Scientist: The target is a class D sortase from Eubacteriales: MLHANQVARQREEAARAAAQAAAEEQAAREAAAAEAARQEEEQRQAEEAAALRQQQVADAAAAHDAVEYGDKLGTIRVEGTQIDCALYWGDSSTQFDAGAGCHVTDGCVLPGANGTVFIGAHTGTYFADLGSAEVGDRIYLDTDWGSFVYEITEMQVIYETDVDKVRWGAEEPSCVLYTCYPFGILTHTDRRYAVYADPVAADADGVIPQ

The starting minibinder is: RKYRSRNGDSSLNTFGAYLTMKQLVEKGVDTVEDILSELDLDEFSDEDQEILREMAEDLLEEAR

The two are predicted to dock like this:
């Protein structure tokens, strides 16, 4: 009689232990599958964001044929500053009297293309507030062929001859803003305040975080 | 390098112009006149045009 009851209890305890082990194994498999699914989704989202950026670059390259020197491209805004003005393709006095100008030379590109967009404006007018920008602030270039967002990574005071510091000829998208330094000096100065920014990646829905 | 004009009107475009001039010298342009012919000098004050000429001379001297 005792032997039968002990065997029944041992079988019940063994069944409970086996059920617990199976449940723990199943939970581990489900956790591993969920993590793998998260990683696969993150990779898929990263691939979609990269494809969107490639399309934006292709659209900027296609717009190149339609843009002529002196054309208004759209606007530039700089977060953390009062900068909000017209953006032009070209940087003669005509453009600087009306807003910000992109320098047009080999290795400097339209907004959104691979390479450096190199943008200046007067320290007495449109870029008077450039010194208020901080690392992490965003630059918004809104054009007829797209909206392009860069995040500021560095600022420096450089000499007007330090053109090797403006990332011209870069193979990746890049933005450099500049104005005369010291700020508010309207006579010739030998220095520039340069602001360096890199593109902000779009999220999985194709939205560039604002 | 510092250029001398402390009292000339500032032209923001001397920075971009210097980049363009440096590229021309790197491509083998070898006279000041040919360098400056690629710029729209009428967009610069007389003082800035003199600065650009000195910059072109210096770029050519460095390349020799």
């Amino acid at each position: 009689m005792l032997h039968a009851n002990q065997v029944a209890r041992q079988r019940e305890e063994a069944a409970r232990a086996a059920a617990q082990a199976a449940a723990e194994e199943q939970a581990a498999r489900e956790a591993a599958a969920a993590e793998a699914a998260r990683q696969e989704e993150e990779q898929r989202q990263a691939e979609e964001a990269a494809a969107l950026r490639q399309q934006q670059v292709a659209d900027a390259a296609a717009a190149h044929d339609a843009v002529e020197y002196g054309d208004k491209l759209g606007t530039i805004r700089v977060e953390g500053t009062q900068i909000d003005c017209a953006l032009y393709w070209g940087d003669s006095s005509t453009q600087f009297d009306a807003g910000a100008g992109c320098h047009v030379t080999d290795g400097c590109v339209l907004p959104g293309a691979n390479g450096t967009v190199f943008i200046g404006a007067h320290t007495g007018t449109y870029f008077a507030d450039l010194g208020s920008a901080e690392v992490g602030d965003r630059i918004y270039l809104d054009t007829d062929w797209g909206s392009f967002v860069y995040e500021i990574t560095e600022m420096q005071v450089i000499y007007e001859t330090d053109v090797d510091k403006v990332r011209w000829g870069a193979e990746e998208p890049s933005c450099v803003l500049y104005t005369c330094y010291p700020f508010g000096i309207l006579t010739h100065t030998d220095r520039r305040y340069a602001v360096y920014a890199d593109p902000v990646a779009a999220d999985a829905d194709g939205v560039i975080p604002q | 390098r510092k250029y001398r004009s402390r009292n000339g009107d500032s032209s923001l475009n001397t920075f971009g112009a210097y980049l363009t001039m440096k590229q021309l010298v790197e491509k083998g342009v070898d006279t000041v006149e040919d360098i400056l012919s690629e710029l729209d000098l009428d967009e610069f004050s007389d003082e800035d045009q003199e600065i650009l000429r000195e910059m072109a001379e210096d770029l050519l001297e460095e390349a020799r």

Colleague: All structures and effects of swaps discussed here are computed predictions, not measurements.

Scientist: The first step is G16→L, where the binder's backbone hydrogen-bonds to target H103. What happens?

Colleague: Predicted binding is weaker. Leucine meets target D91 and H103, but the binder shifts and its L19 loses target T105 and F118. There is probably little room here.

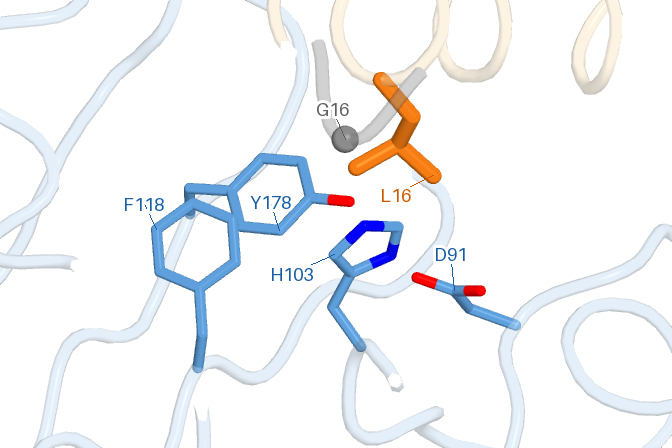
G16→L near target D91 and H103, with the old side chain gray, the new one orange and target residues blue. These views use one predicted model apiece and draw its polar contacts as dashes; a bond that most other predictions lack is treated as absent in the text.

Scientist: What about F15→N with E26→P? F15 nestles among target F118, I158, Y178 and their neighbors, while E26 grazes target W168.

Colleague: The modelled interaction gets far weaker, with no reliable placement of the binder. Lost hydrophobic packing, a proline disrupting the first helix, or both could be responsible.

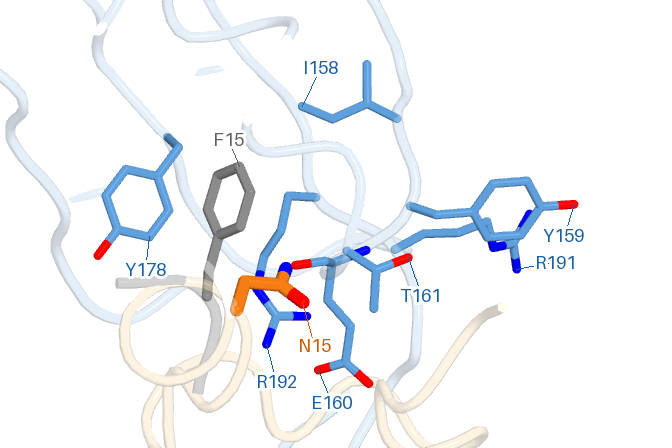
F15→N, overlaid on the parent's pose, near target I158, Y178 and R192.

Scientist: And F15→M in that pocket, with K22→Y, replacing a salt bridge to target D164?

Colleague: Predicted binding is improved, so this becomes the parent sequence. Methionine retains target F118, E160, Y178 and R192, while tyrosine lies against target V163 and W168. A flexible pocket residue or extra nonpolar coverage may help, though the swaps aren't separated.

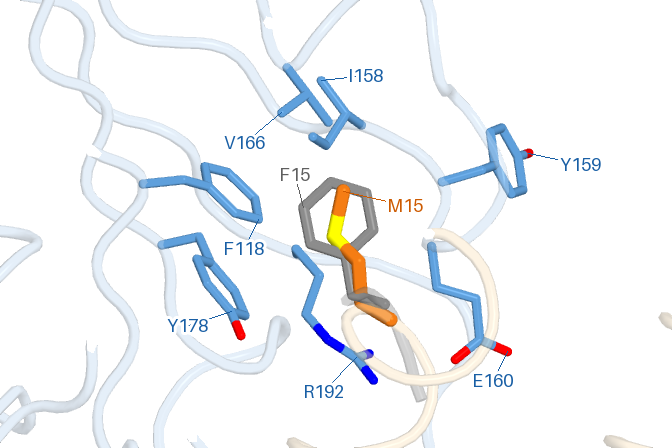
F15→M among target F118, E160, Y178 and R192.

Scientist: Binder L12 sits against target F96, A121, H122 and Y178 through C180. What does L12→I do?

Colleague: Predicted binding is essentially unchanged, and leucine stays. Isoleucine keeps those contacts except A121, so the pocket apparently accepts either shape.

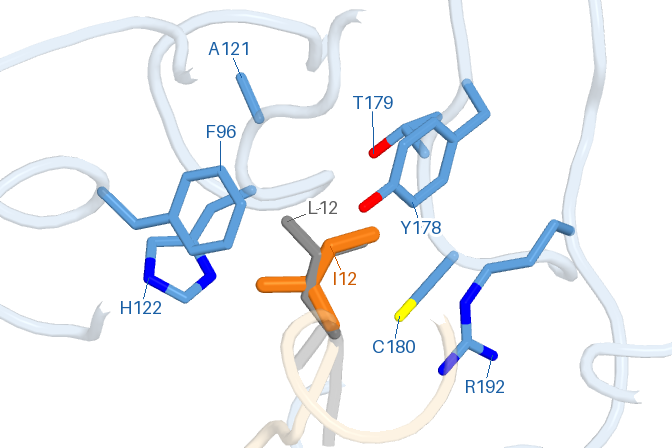
L12→I among target F96, A121, H122 and C180.

Scientist: Next is N7→L with Y18→T. N7 touches target L186, and Y18 rests on target T161 and V163.

Colleague: The pair is predicted to impair binding greatly. Leucine moves to target T187, while threonine keeps tyrosine's partners. Losing the ring's broad surface might matter, but the contacts don't explain so large a drop.

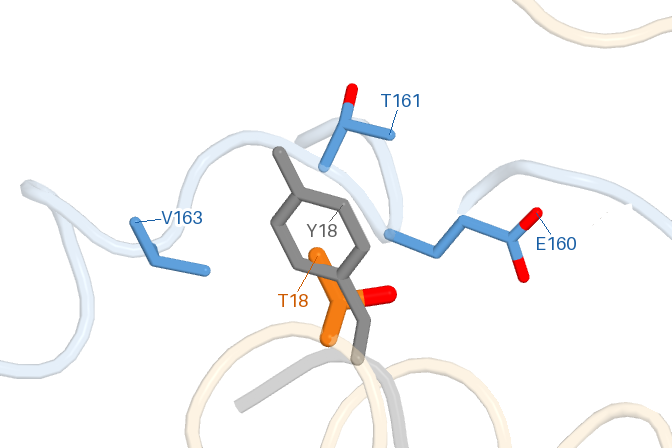
Y18→T beside target E160, T161 and V163.

Scientist: Suppose N7→L comes with M55→T instead? M55, in the third helix, leans on target E160.

Colleague: Predicted binding is much weaker. Leucine only brushes target L186, threonine makes no lasting contact, and binder I51 loses target H188. The third helix may provide useful support, although N7→L, shared with the previous step, is also suspect.

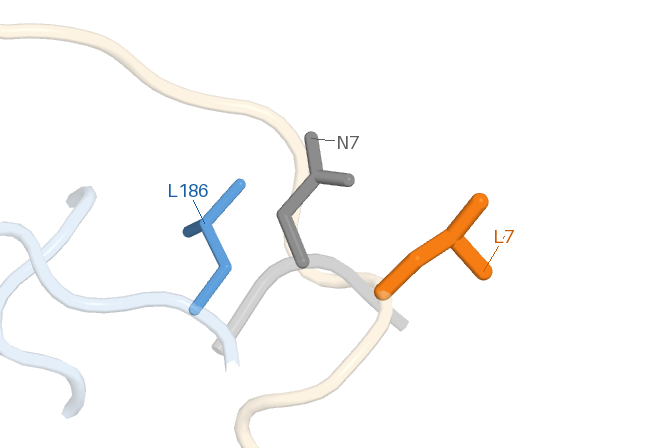
N7→L beside target L186.

Scientist: How about T14→R with Y22→V? T14 hydrogen-bonds to target E160 and R192 and touches H188; Y22 covers target V163 and W168.

Colleague: Together they are predicted to be harmless, but aren't kept. Arginine forms a salt bridge with target E160, while valine scarcely reaches V163. The new charge pair may offset the lost contacts.

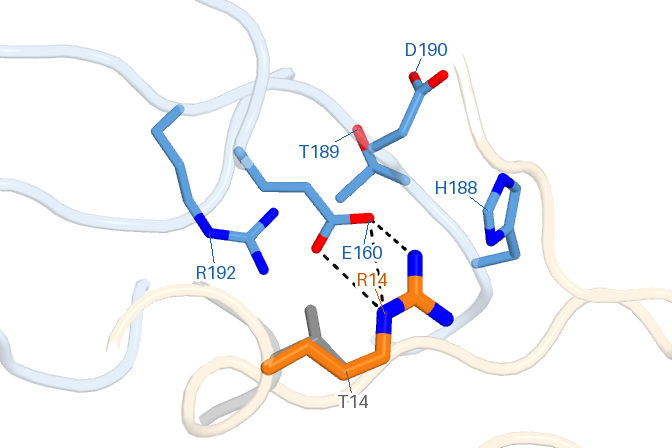
T14→R near target E160, H188 and R192.

Scientist: Now L12→M, in the pocket by target C180, with L19→K. L19 contacts target H103, F118, V163, V166 and W168.

Colleague: Predicted binding is sharply reduced. Methionine loses target H122 but gains a backbone hydrogen bond to Y178. Lysine reaches target D106 and gives up H103, F118 and V166. Charge on a largely hydrophobic patch is a plausible cause, though either swap could contribute.

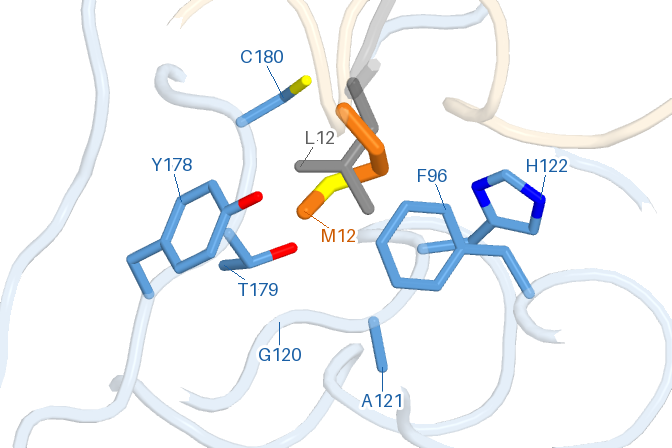
L12→M among target F96, H122, Y178 and C180.

Scientist: What of K2→R, at a loop position without stable target contact, plus Y22→K, replacing the ring beside target W168?

Colleague: The modelled interaction gets weaker. Arginine remains off the interface, and lysine touches target V163 without reaching W168 or restoring the D164 salt bridge. That suggests tyrosine suits this surface better than lysine.

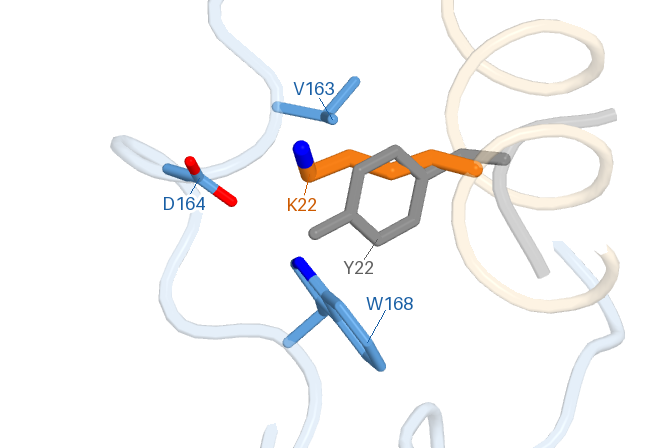
Y22→K near target V163, D164 and W168.

Scientist: And M15→F with Y22→V, changing the residues against target F118 and W168 respectively?

Colleague: That is predicted to be harmful. Phenylalanine adds target I158 and V166, while valine loses W168. Since Y22→V was tolerated alongside T14→R, methionine may be preferable at 15, unless arginine was masking a cost of valine.

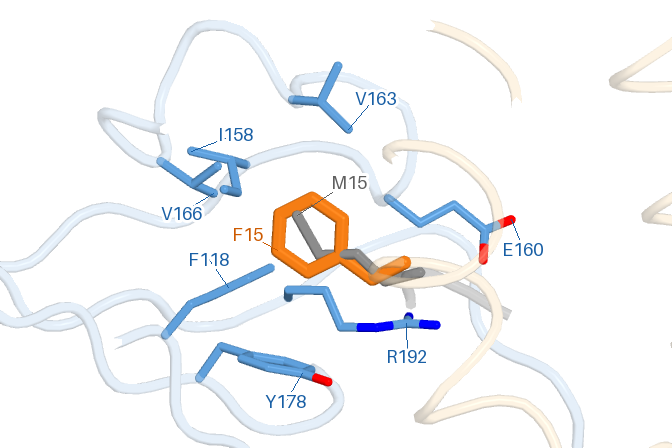
M15→F among target F118, I158, V166 and Y178.

Scientist: Then comes S5→T with L19→Y. S5 has no persistent target partner, and L19 occupies the patch around target F118 and W168.

Colleague: Predicted binding is reduced. Threonine stays uninvolved. Tyrosine hydrogen-bonds to the backbone of target D162 but loses H103, and binder D9 loses its hydrogen bond to target H122. The ring may be too bulky.

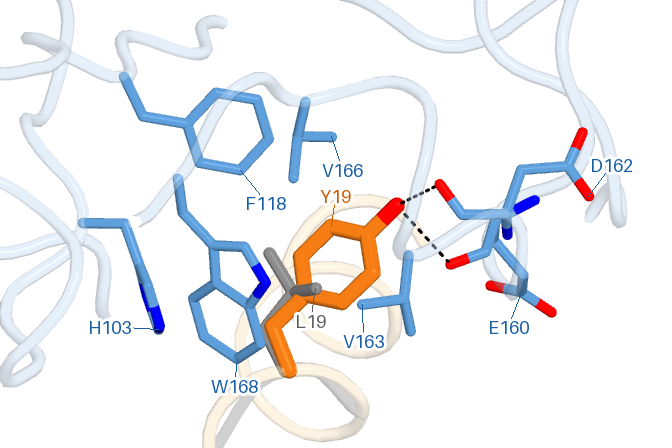
L19→Y near target H103, F118, D162 and W168.

Scientist: What does L19→F do alone on that patch?

Colleague: It is predicted to impair binding. Phenylalanine keeps leucine's partners except target H103. With no hydroxyl involved, aromatic size or shape seems the likely problem.

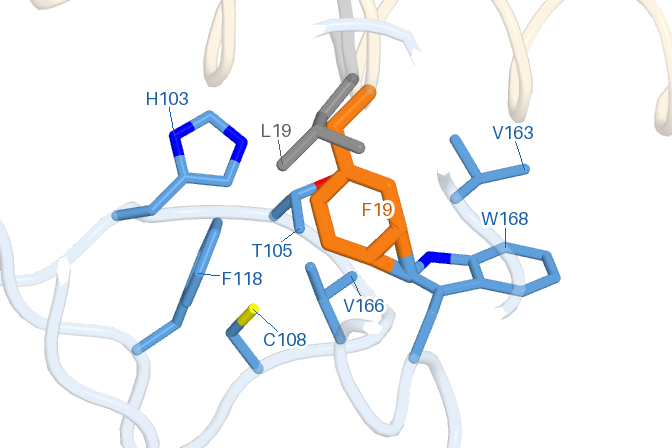
L19→F near target H103, F118, V166 and W168.

Scientist: How do N7→A and Y18→W fare, replacing the residues on target L186 and on T161 and V163?

Colleague: Predicted binding is weaker. Alanine just skims target T187. Tryptophan hydrogen-bonds to the backbone of target T161 but leaves V163, and binder Y22 loses target W168. The new bond may not repay the lost packing.

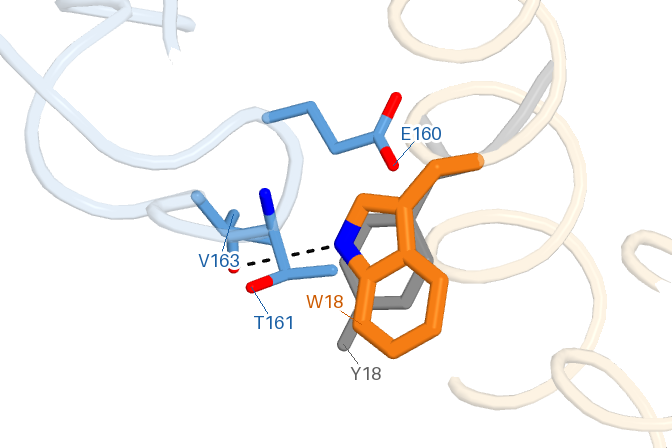
Y18→W beside target E160, T161 and V163.

Scientist: Binder D9, in the loop, hydrogen-bonds to target H122 and lies near the like-charged D97. What about D9→T?

Colleague: It is predicted to be harmless, and the parent sequence stays. Threonine only grazes target S93, and binder Y22 loses target W168. Relief from repulsion could balance those lost interactions.

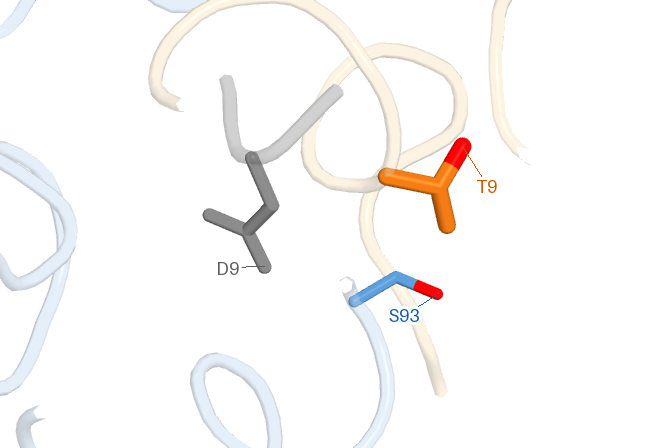
D9→T near target S93, with the old binder overlaid on the new pose.

Scientist: What happens with L12→E, where leucine fills the pocket lined by target F96, H122, Y178 and C180?

Colleague: The modelled interaction gets stronger, making this the parent sequence. Glutamate preserves the packing and hydrogen-bonds to target H122, T179 and the backbones of T123 and C180, while its own backbone bonds to R192. Binder S10 also engages target H122 and C180, although binder L19 loses target H103 and F118. The pocket apparently offers enough polar partners to repay burying a carboxylate.

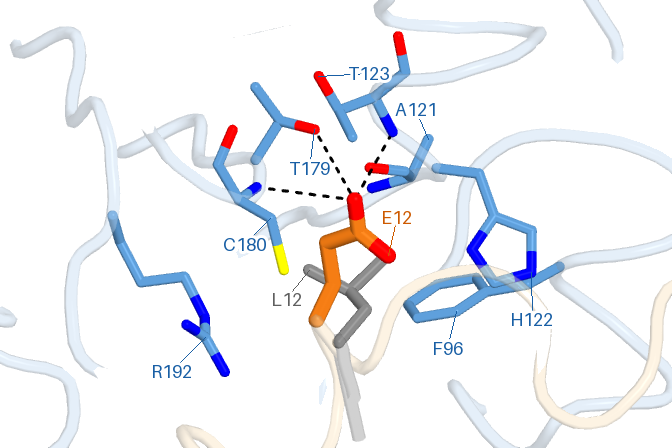
L12→E among target H122, T123, T179, C180 and R192.

Scientist: Next, E12→I in that pocket comes with S11→G. S11 touches target H188, and its backbone bonds to R192.

Colleague: Predicted binding is reduced. Glycine keeps the backbone bond but loses H188. Isoleucine retains the packing without glutamate's hydrogen bonds, which probably accounts for some of the loss, given its earlier similarity to leucine.

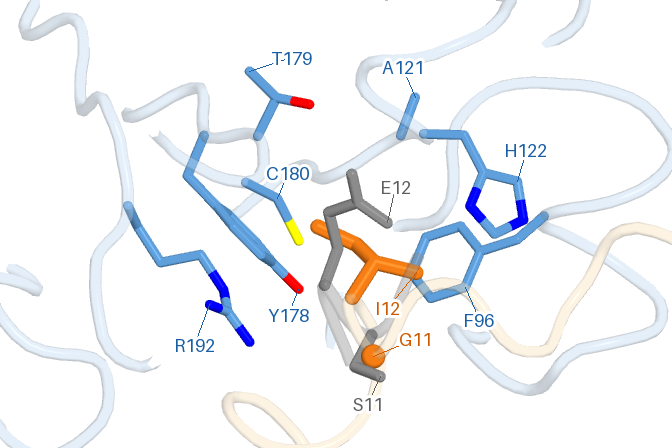
E12→I and S11→G near target H122, T179, C180 and R192.

Scientist: And T31→S, in a binder loop with no regular target contact?

Colleague: Predicted binding is about unchanged, and the swap isn't kept. Serine is likewise off the interface, presumably explaining the indifference.

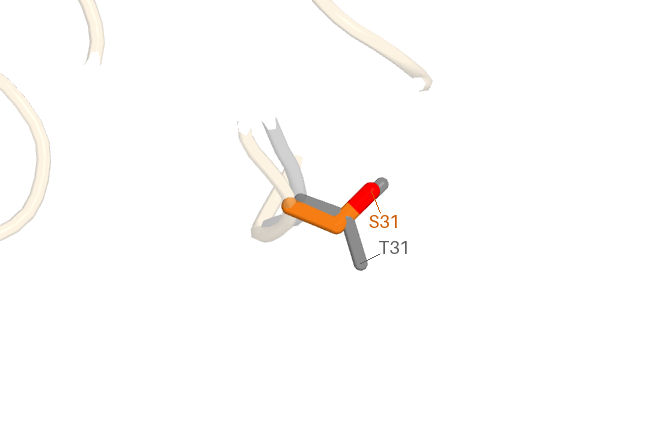
T31→S, with no target residue close enough to draw.

Scientist: What about R6→L with M15→A? R6 has no settled target contact, while M15 meets target F118, I158, E160, Y178 and R192.

Colleague: The pair is predicted to be very harmful, leaving no dependable pose. Alanine probably underfills the pocket, although an effect of R6→L on the binder's loop can't be excluded.

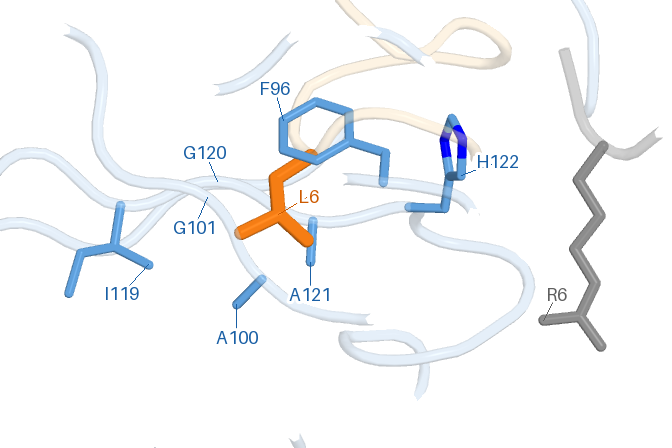
R6→L, overlaid on the parent's pose, near target F96, A121 and H122.

Scientist: Which design comes out best overall?

Colleague: The one carrying L12→E, F15→M and K22→Y, whose predicted binding is far stronger than the starting design's: RKYRSRNGDSSENTMGAYLTMYQLVEKGVDTVEDILSELDLDEFSDEDQEILREMAEDLLEEAR

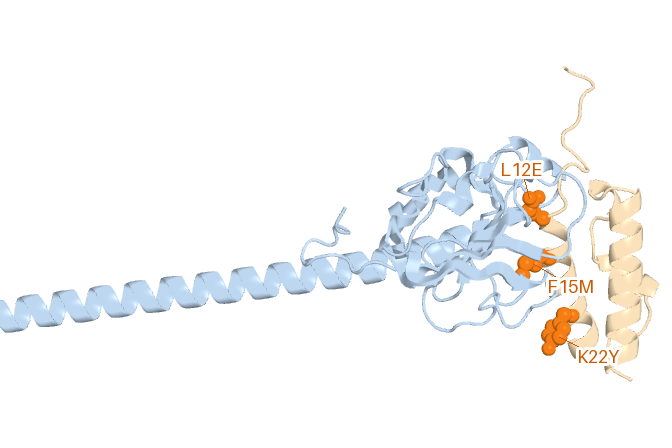
The final complex, with the target pale blue, the binder pale orange and side chains that differ from the start as orange spheres.

Scientist: So what does this target want from a binder?

Colleague: The predictions favor an interface carried by the first helix and the loop before it. The clearest preference is glutamate at binder position 12, which both packs and hydrogen-bonds around target H122 and C180. Position 15 appears to need a substantial hydrophobic side chain against target F118 and Y178. Methionine there works well with tyrosine at 22, although they share the credit and that tyrosine's contact with target W168 is sometimes dispensable.

They also favor glycine at 16, leucine at 19 and, on evidence from paired swaps only, keeping binder N7, Y18 and M55. Around this core, binder T14, T20, Q23 and K27 make polar contacts with target E160, H103, T105 and D106 respectively. The predictions argue against bulk at 16 and aromatic rings at 19, and more tentatively against lysine at 19, small residues at 15 and proline within the helix.